Binding of an antibody Fv to a laminin EGF-like domain-containing protein

A loop lysine, met by two acidic side chains of the starting antibody, is the most distinctive residue of the site examined here. The target is a laminin EGF-like domain-containing protein from Bilateria, or possibly one domain of it, and the binder is an Fv. All structures and binding outcomes described below come from computation, and none has been measured.

The target sequence is: MLRLLVACSCHPVGALGKMCNQTTGQCPCKDGVTGLTCNRCAKGYQQSKSPIAPCISKAMFRVGEPKKNS

The starting Fv is: VH: DVKLQESGGGLVQPGGSLKLSCAASGFTFSEHSFSWVRQTPEKRLEWVAYINKDGDIKYYPDTVKGRFTISRDNAKNTLYLQMNSLKEDTAMYYCARELYFLSDEDNTEVWGAGTTVTVSS VL: DIQMTQSPSSLSASLGGKVTITCKASQDIILSLAWYQHKPGKGPRLLIHYASILEPGIPSRFSGSGSGRDYSFSISNLEPEDIATYYCLQRGIPDTFGGGTKLEIK

The two are predicted to dock like this:
Amino acid sequence: MLRLLVACSCHPVGALGKMCNQTTGQCPCKDGVTGLTCNRCAKGYQQSKSPIAPCISKAMFRVGEPKKNS
Amino acid sequence: DVKLQESGGGLVQPGGSLKLSCAASGFTFSEHSFSWVRQTPEKRLEWVAYINKDGDIKYYPDTVKGRFTISRDNAKNTLYLQMNSLKEDTAMYYCARELYFLSDEDNTEVWGAGTTVTVSS
Amino acid sequence: DIQMTQSPSSLSASLGGKVTITCKASQDIILSLAWYQHKPGKGPRLLIHYASILEPGIPSRFSGSGSGRDYSFSISNLEPEDIATYYCLQRGIPDTFGGGTKLEIK
């Protein structure tokens, strides 16, 4: 049985840690973060200026604009 | 070479209007969020507008809300600031590309050199 | 809105020296603070974000620290290129700048 060591490329800001799934290479991502290495925001999220919460829900931002519906 | 260049500043009367442009080059414009920031004659810096990469979120402080409109044209790699009902708005206006933490490439904050707006009778 | 009080408004110091600039927030801003350098004829330059994280390419003689409402920025081994105005910025909705500190070198 070969011992396989998967080199993890987890994003230092987007991932929760440096360890990834040894079979898939998937890194554990912060809330709203996606990607194998946690290097982008998930659908419905946008980047923030905080490295602790790097992606935040777009719904939370739209409160600060006048409503353009109706 | 990442670059932002503002234009469209000038002298305008109180109550007048002006539209600023910010031409971008050297990066993928459509993947970034942008802001406008101004420096007053008293050397204070004030944020005045924000737009996200998709253009569906815009944000303004109360001092300019209802008078200023930020917009973007991704086909032209250009950011705009429409300024109406001008009053105490004399300043140097800067456009800025927002910091993008998740990119390993080109994730730095970038600013233009600014364009001057003078509101005077 | 959060108010940022930056001190002092101006400084004069010698080459090779050290200066410290402070910013106090009206409430806890949880490290959401940046430091900028601004020179005439140029746009502001981000030096430090999240209170203490140095931007790529910024010399290590620049530093930031603090927590809660109280934040500090220091420049050691002052060089002629450090002549500028420095600003703190609380990152929020809205962003709020400190009043600025003009640094001169004798």

Numbering runs sequentially along each chain. Binder residues are marked HC for the heavy chain or LC for the light chain, and unmarked residues belong to the target. The lysine, Lys49, initially forms salt bridges with HC Glu98 and LC Asp95. HC Phe101 and HC Leu102 of CDR-H3 lie against the loops around Val13, while HC Asp54 and HC Asp56 of CDR-H2 pair with Lys58. Each variant is made from, and compared with, the best design so far, termed the parent sequence.

The first mutation, HC Ser33Asp, replaces a CDR-H1 serine that only grazes Gln47. The predicted verdict is beneficial, and the variant becomes the parent sequence. The aspartate also only grazes Gln47, so the contacts do not explain the gain.

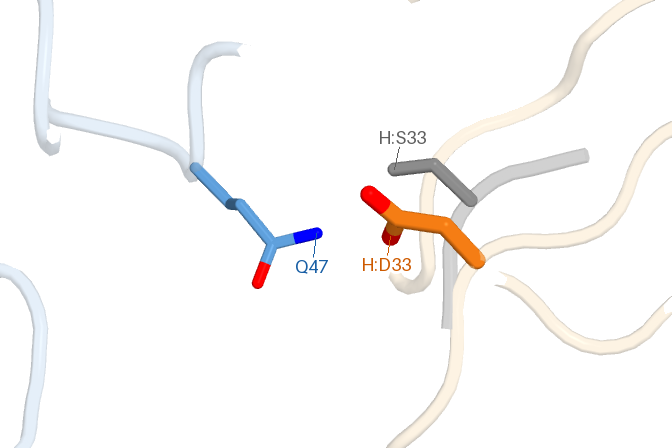
HC Ser33Asp beside target Gln47, with the old side chain in gray, the new one in orange and the target in blue. Here and below, any dashes link polar atoms that lie close in one sampled model; the discussion ignores those that don't recur across predictions.

LC Ile30Phe alters a CDR-L1 residue that rests against Ile52. The mutation is modelled as affinity-neutral and is not retained. The phenylalanine finds no stable partner, which suggests that the contact with Ile52 contributes little.

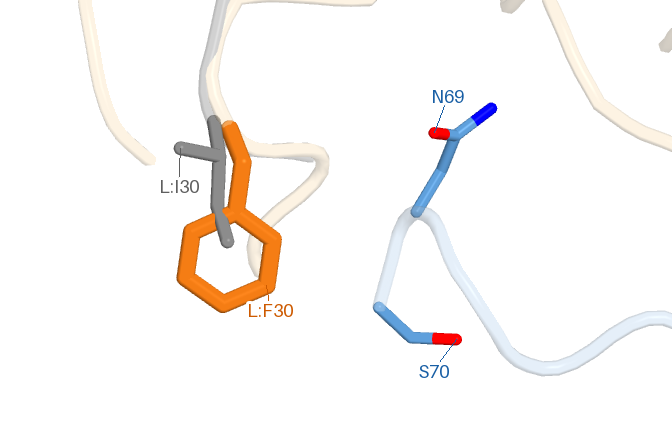
LC Ile30Phe with target Asn69 and Ser70, the old binder superposed on the new pose.

In CDR-L3, LC Arg91Lys exchanges a basic residue that lightly touches Lys49 in the current parent sequence. The variant is predicted to match that sequence, which stays in place. The new lysine lies against Lys49 and HC Phe101 gains contact with Val13, but a positive charge still sits beside another.

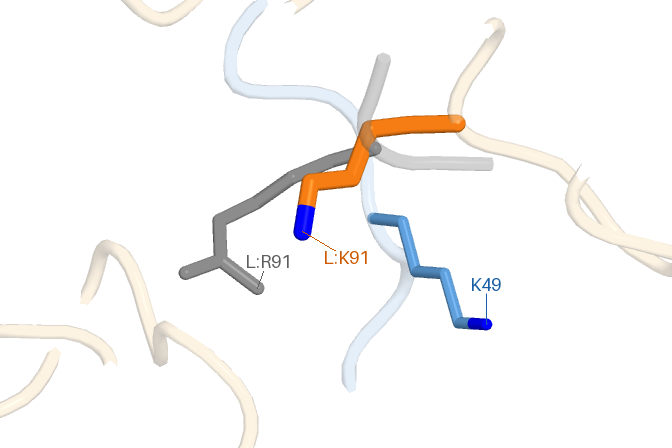
LC Arg91Lys beside target Lys49.

HC Tyr50Phe removes a CDR-H2 hydroxyl group from a residue that hydrogen-bonds to Gln46. The computed effect is inconsequential, and the tyrosine is kept. The phenylalanine scarcely reaches Gln46, but HC Asp33 now bonds to it, which may compensate.

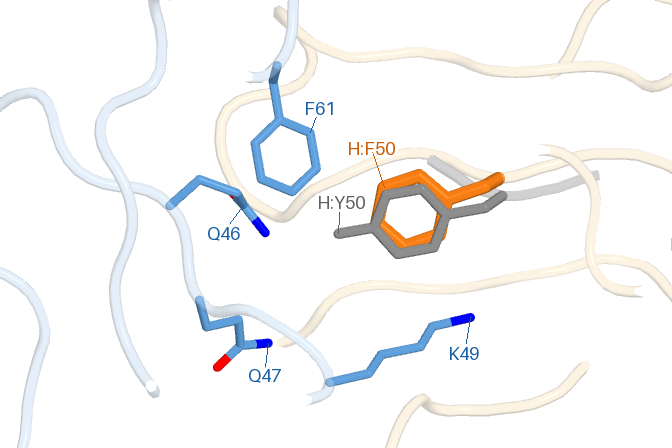
HC Tyr50Phe among target Gln46, Gln47, Lys49 and Phe61.

HC Ile57Met/HC Ser103His changes a CDR-H2 isoleucine packed against Gln46, Lys58 and Phe61, together with a CDR-H3 serine at the edge of His11. The pair is predicted to be affinity-reducing and is discarded. The variant cannot be placed reliably on the target, so the loss cannot be traced to a contact or to either mutation.

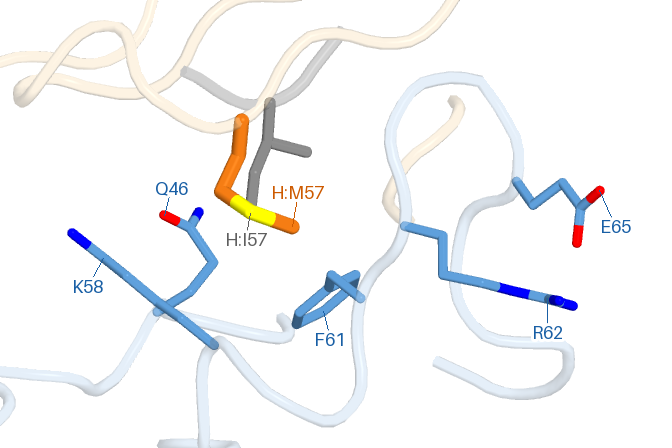
HC Ile57Met with target Gln46, Lys58, Phe61, Arg62 and Glu65.

HC Ser103Asp/LC Ile30His replaces the same serine near His11 and the isoleucine that rests on Ile52. This variant is predicted to outperform the parent sequence, and both mutations are carried forward. The pose shifts, and HC Asp103 hydrogen-bonds to Gln47, whereas LC His30 has no lasting contact. HC Tyr100 gains packing against Ser48 and Lys49, and HC Phe101 against Val13, while LC Asp95 loses its packing against Lys49. A carboxylate suits the glutamine amide, but the gain could equally arise from the histidine or the altered pose.

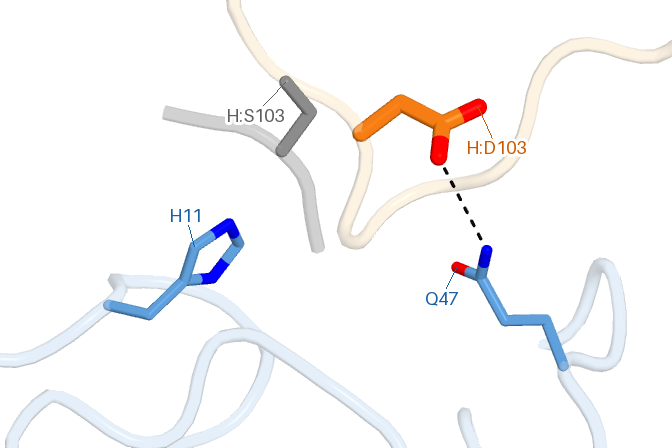
HC Ser103Asp with target His11 and Gln47.

HC Phe101Leu/LC Ser32Thr/LC Arg91Tyr alters three neighbours of Lys49. The phenylalanine covers Val13, Lys49, Ser50 and Pro51, the serine brushes Lys49, and the arginine presses a like charge against it. The predicted verdict is beneficial, and all three mutations enter the parent sequence.

In a pose that shifts again, HC Leu101 keeps the phenylalanine's partners and adds a backbone hydrogen bond to His11. LC Tyr91 lies along Lys49 and bonds to its backbone, while LC Thr32 makes no stable contact. HC Asp33 engages Gln47 as HC Asp103 releases it, and HC Leu99 meets Lys49 as HC Tyr100 leaves Ser48 and Lys49. Relief of charge repulsion and a better-fitting leucine are both plausible causes, and this variant does not separate them.

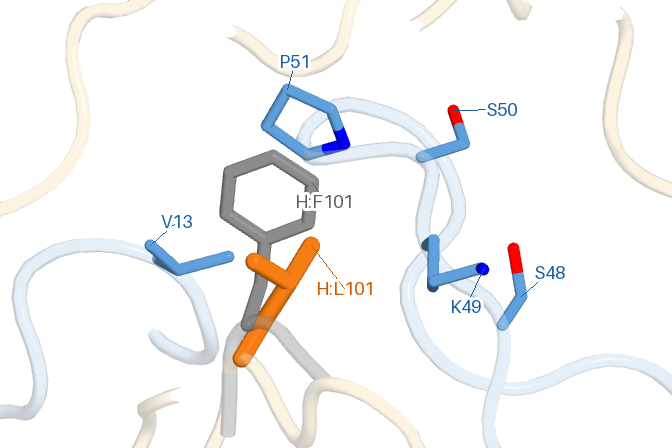
HC Phe101Leu with target Val13, Ser48, Lys49, Ser50 and Pro51.

LC Asp95Glu lengthens a CDR-L3 side chain that by now has no persistent target contact. It is modelled as affinity-neutral and is not adopted. The glutamate does form a salt bridge with Lys49, but the cost of desolvating and ordering it may offset the attraction.

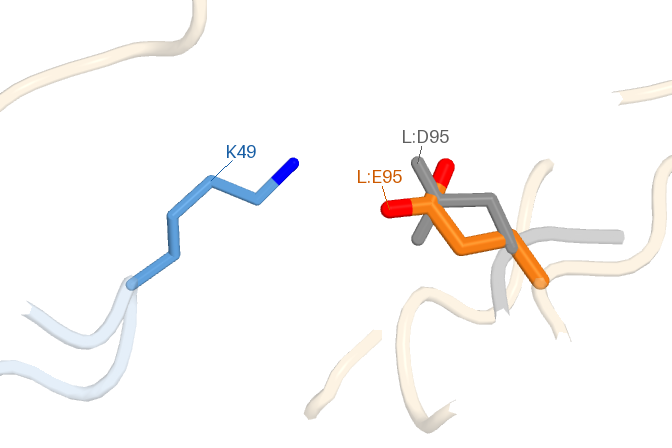
LC Asp95Glu beside target Lys49.

HC Leu102Arg replaces a leucine that packs among Val13, Val33, Asn39, Arg40 and Pro54 and makes a backbone hydrogen bond to His11. The variant is predicted to underperform the parent sequence by a wide margin and is rejected. The pose changes, leaving the arginine near the like charge of Lys49. HC Leu101 moves from Lys49 and Ser50 to Asn39, Gln47 and Pro54, and HC Leu99 also loses Lys49. A largely nonpolar pocket bordered by Arg40 probably cannot accommodate a long cationic side chain.

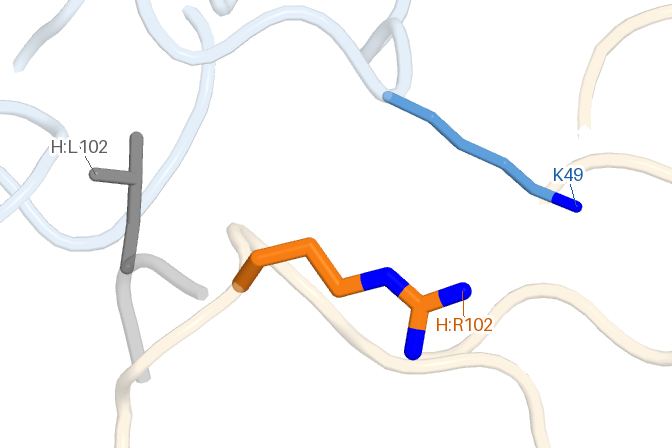
HC Leu102Arg with target Lys49, the old binder superposed on the new pose.

HC Leu101Lys changes the adjacent leucine, which bonds to His11 through the backbone and covers Val13, Lys49, Ser50 and Pro51. The computed verdict is strongly detrimental, so the leucine stays. The new lysine only skims His11, Val13 and Lys49, and Lys49 loses both its packing with HC Leu99 and its hydrogen bond with LC Tyr91. Lost nonpolar packing and repulsion between the lysines are the likely reasons.

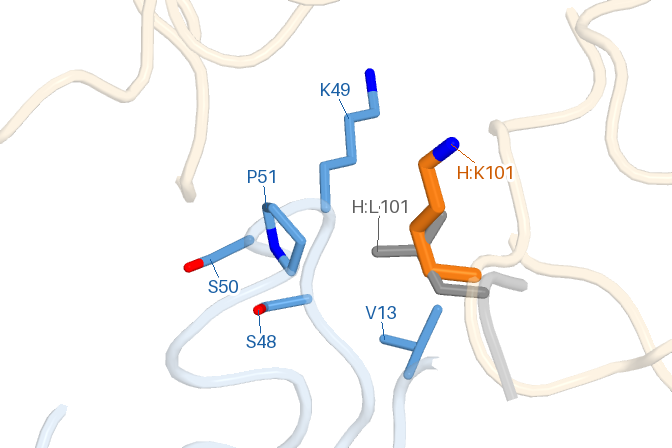
HC Leu101Lys with target Val13, Ser48, Lys49, Ser50 and Pro51.

HC Leu102Gln/LC Tyr50Leu alters the leucine in the Val13 and Val33 pocket and a CDR-L2 tyrosine lying on Ser50 and Pro51. The pair is predicted to be sharply affinity-reducing and is set aside. No dependable binding geometry emerges. A polar amide may suit the pocket poorly, consistent with the arginine result, although removal of the tyrosine may also contribute.

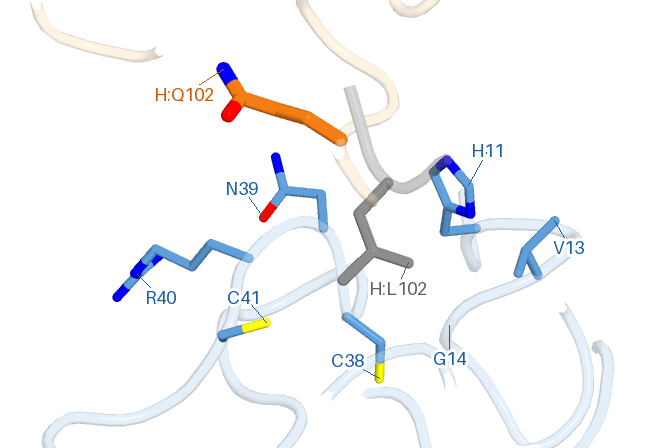
HC Leu102Gln, superposed on the earlier design's pose, with target His11, Val13, Gly14, Cys38, Asn39, Arg40 and Cys41.

HC Leu99Pro replaces a CDR-H3 leucine that leans on Lys49. In the prediction it falls far short of the parent sequence, which is retained. The proline still touches Lys49 and adds a backbone hydrogen bond to Gln47, HC Asp104 switches its hydrogen bond from Asn39 to His11, and LC Tyr50 gains Ile52. These contacts do not account for so large a loss, though proline may constrain the loop unfavorably.

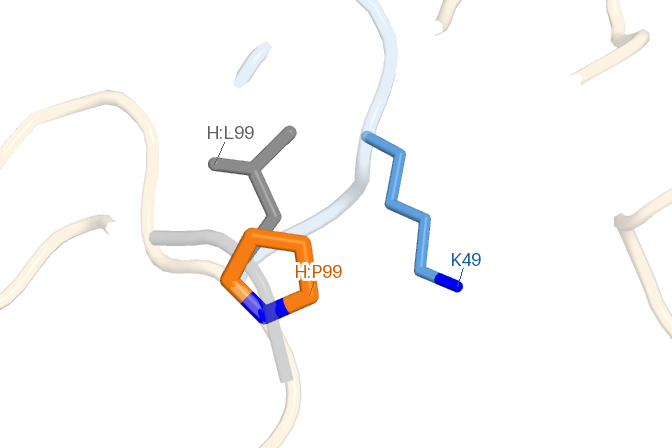
HC Leu99Pro beside target Lys49.

HC Glu31Gln/HC Tyr100Ser/LC Pro94Leu changes a glutamate that grazes Gln47, a tyrosine packed against Gln47 and a proline with no stable target contact. The predicted effect is inconsequential, and none of the three is kept. HC Ser100 hydrogen-bonds to Gln47, perhaps making up for the lost ring, while the other two new residues have no consistent partners.

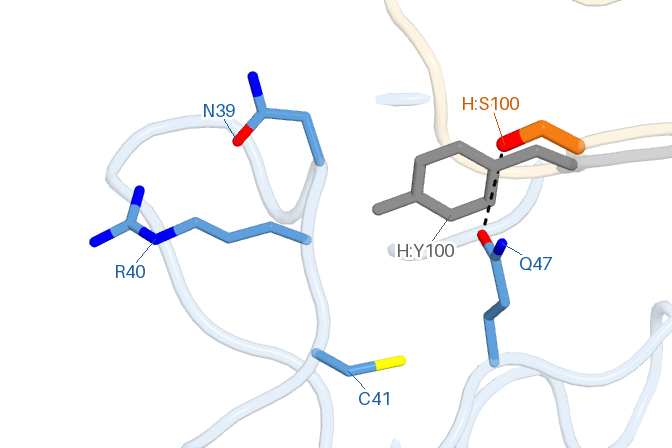
HC Tyr100Ser with target Asn39, Arg40, Cys41 and Gln47.

HC Leu101Phe restores the original residue in place of the leucine that contacts His11, Val13, Lys49, Ser50 and Pro51. The reversion is modelled as strongly affinity-reducing and is rejected. The phenylalanine keeps only Lys49, and contacts are lost between HC Asp33 and Gln47, HC Leu99 and Lys49, and HC Asp104 and Asn39. This isolates the value of the leucine in the present background. Since the ring was accommodated earlier, its bulk probably conflicts with the shifted pose or the altered LC neighbours.

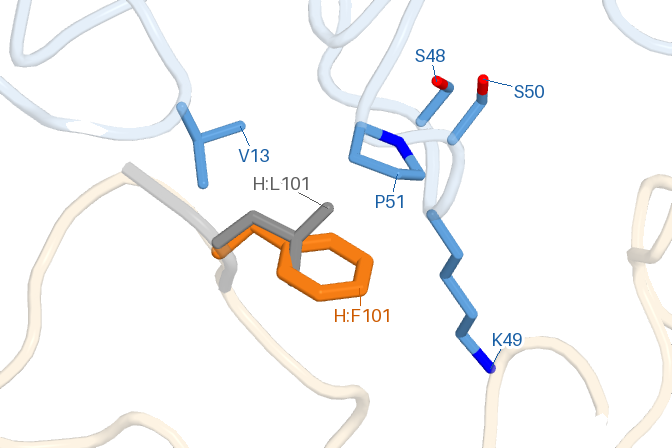
HC Leu101Phe with target Val13, Ser48, Lys49, Ser50 and Pro51.

LC Ile93Pro replaces a CDR-L3 isoleucine resting on Phe61. The variant is predicted to outperform the parent sequence and succeeds it. The proline rests on the same residue, so the contacts leave the gain unexplained. It may stack well on the aromatic ring or stiffen the loop in a suitable shape.

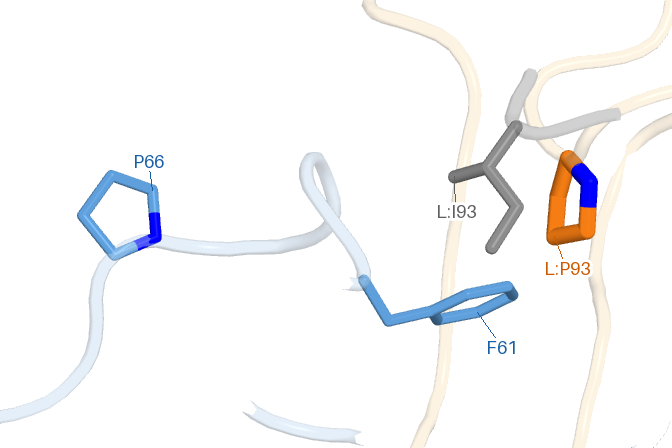
LC Ile93Pro with target Phe61 and Pro66.

This last variant is the best design overall and carries HC Ser33Asp/HC Phe101Leu/HC Ser103Asp with LC Ile30His/LC Ser32Thr/LC Arg91Tyr/LC Ile93Pro. Its predicted binding is far better than that of the starting Fv, although confidence in the modelled interface is only moderate.

The final Fv is: VH: DVKLQESGGGLVQPGGSLKLSCAASGFTFSEHDFSWVRQTPEKRLEWVAYINKDGDIKYYPDTVKGRFTISRDNAKNTLYLQMNSLKEDTAMYYCARELYLLDDEDNTEVWGAGTTVTVSS VL: DIQMTQSPSSLSASLGGKVTITCKASQDIHLTLAWYQHKPGKGPRLLIHYASILEPGIPSRFSGSGSGRDYSFSISNLEPEDIATYYCLQYGPPDTFGGGTKLEIK

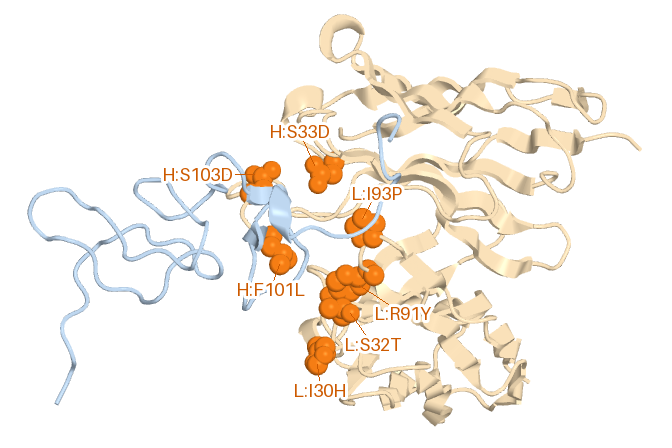
The whole final complex, with the target in pale blue, the binder in pale orange and the side chains that differ from the start as orange spheres.

Against this target, the predictions favor a CDR-H3 with leucines at HC 99, 101 and 102: the first against Lys49, the second across Val13 and Lys49 to Pro51, and the third in the pocket lined by Val13, Val33 and Pro54. The best model surrounds Lys49 with the charge of HC Glu98 and the neutral ring of LC Tyr91, although that tyrosine is never tested alone. Aspartate is favored at HC 33, beside Gln46 and Gln47, and proline at LC 93, against Phe61. The CDR-H2 aspartates still pair with Lys58, but their contribution is untested.

The predictions argue against positive charge at HC 101 or HC 102, proline at HC 99, and phenylalanine at HC 101 once the neighbouring LC mutations are present. With less certainty, they also disfavor a polar residue at HC 102. A further salt bridge to Lys49 brings no expected gain, which suggests that well-fitted nonpolar side chains matter more here than additional charge pairing.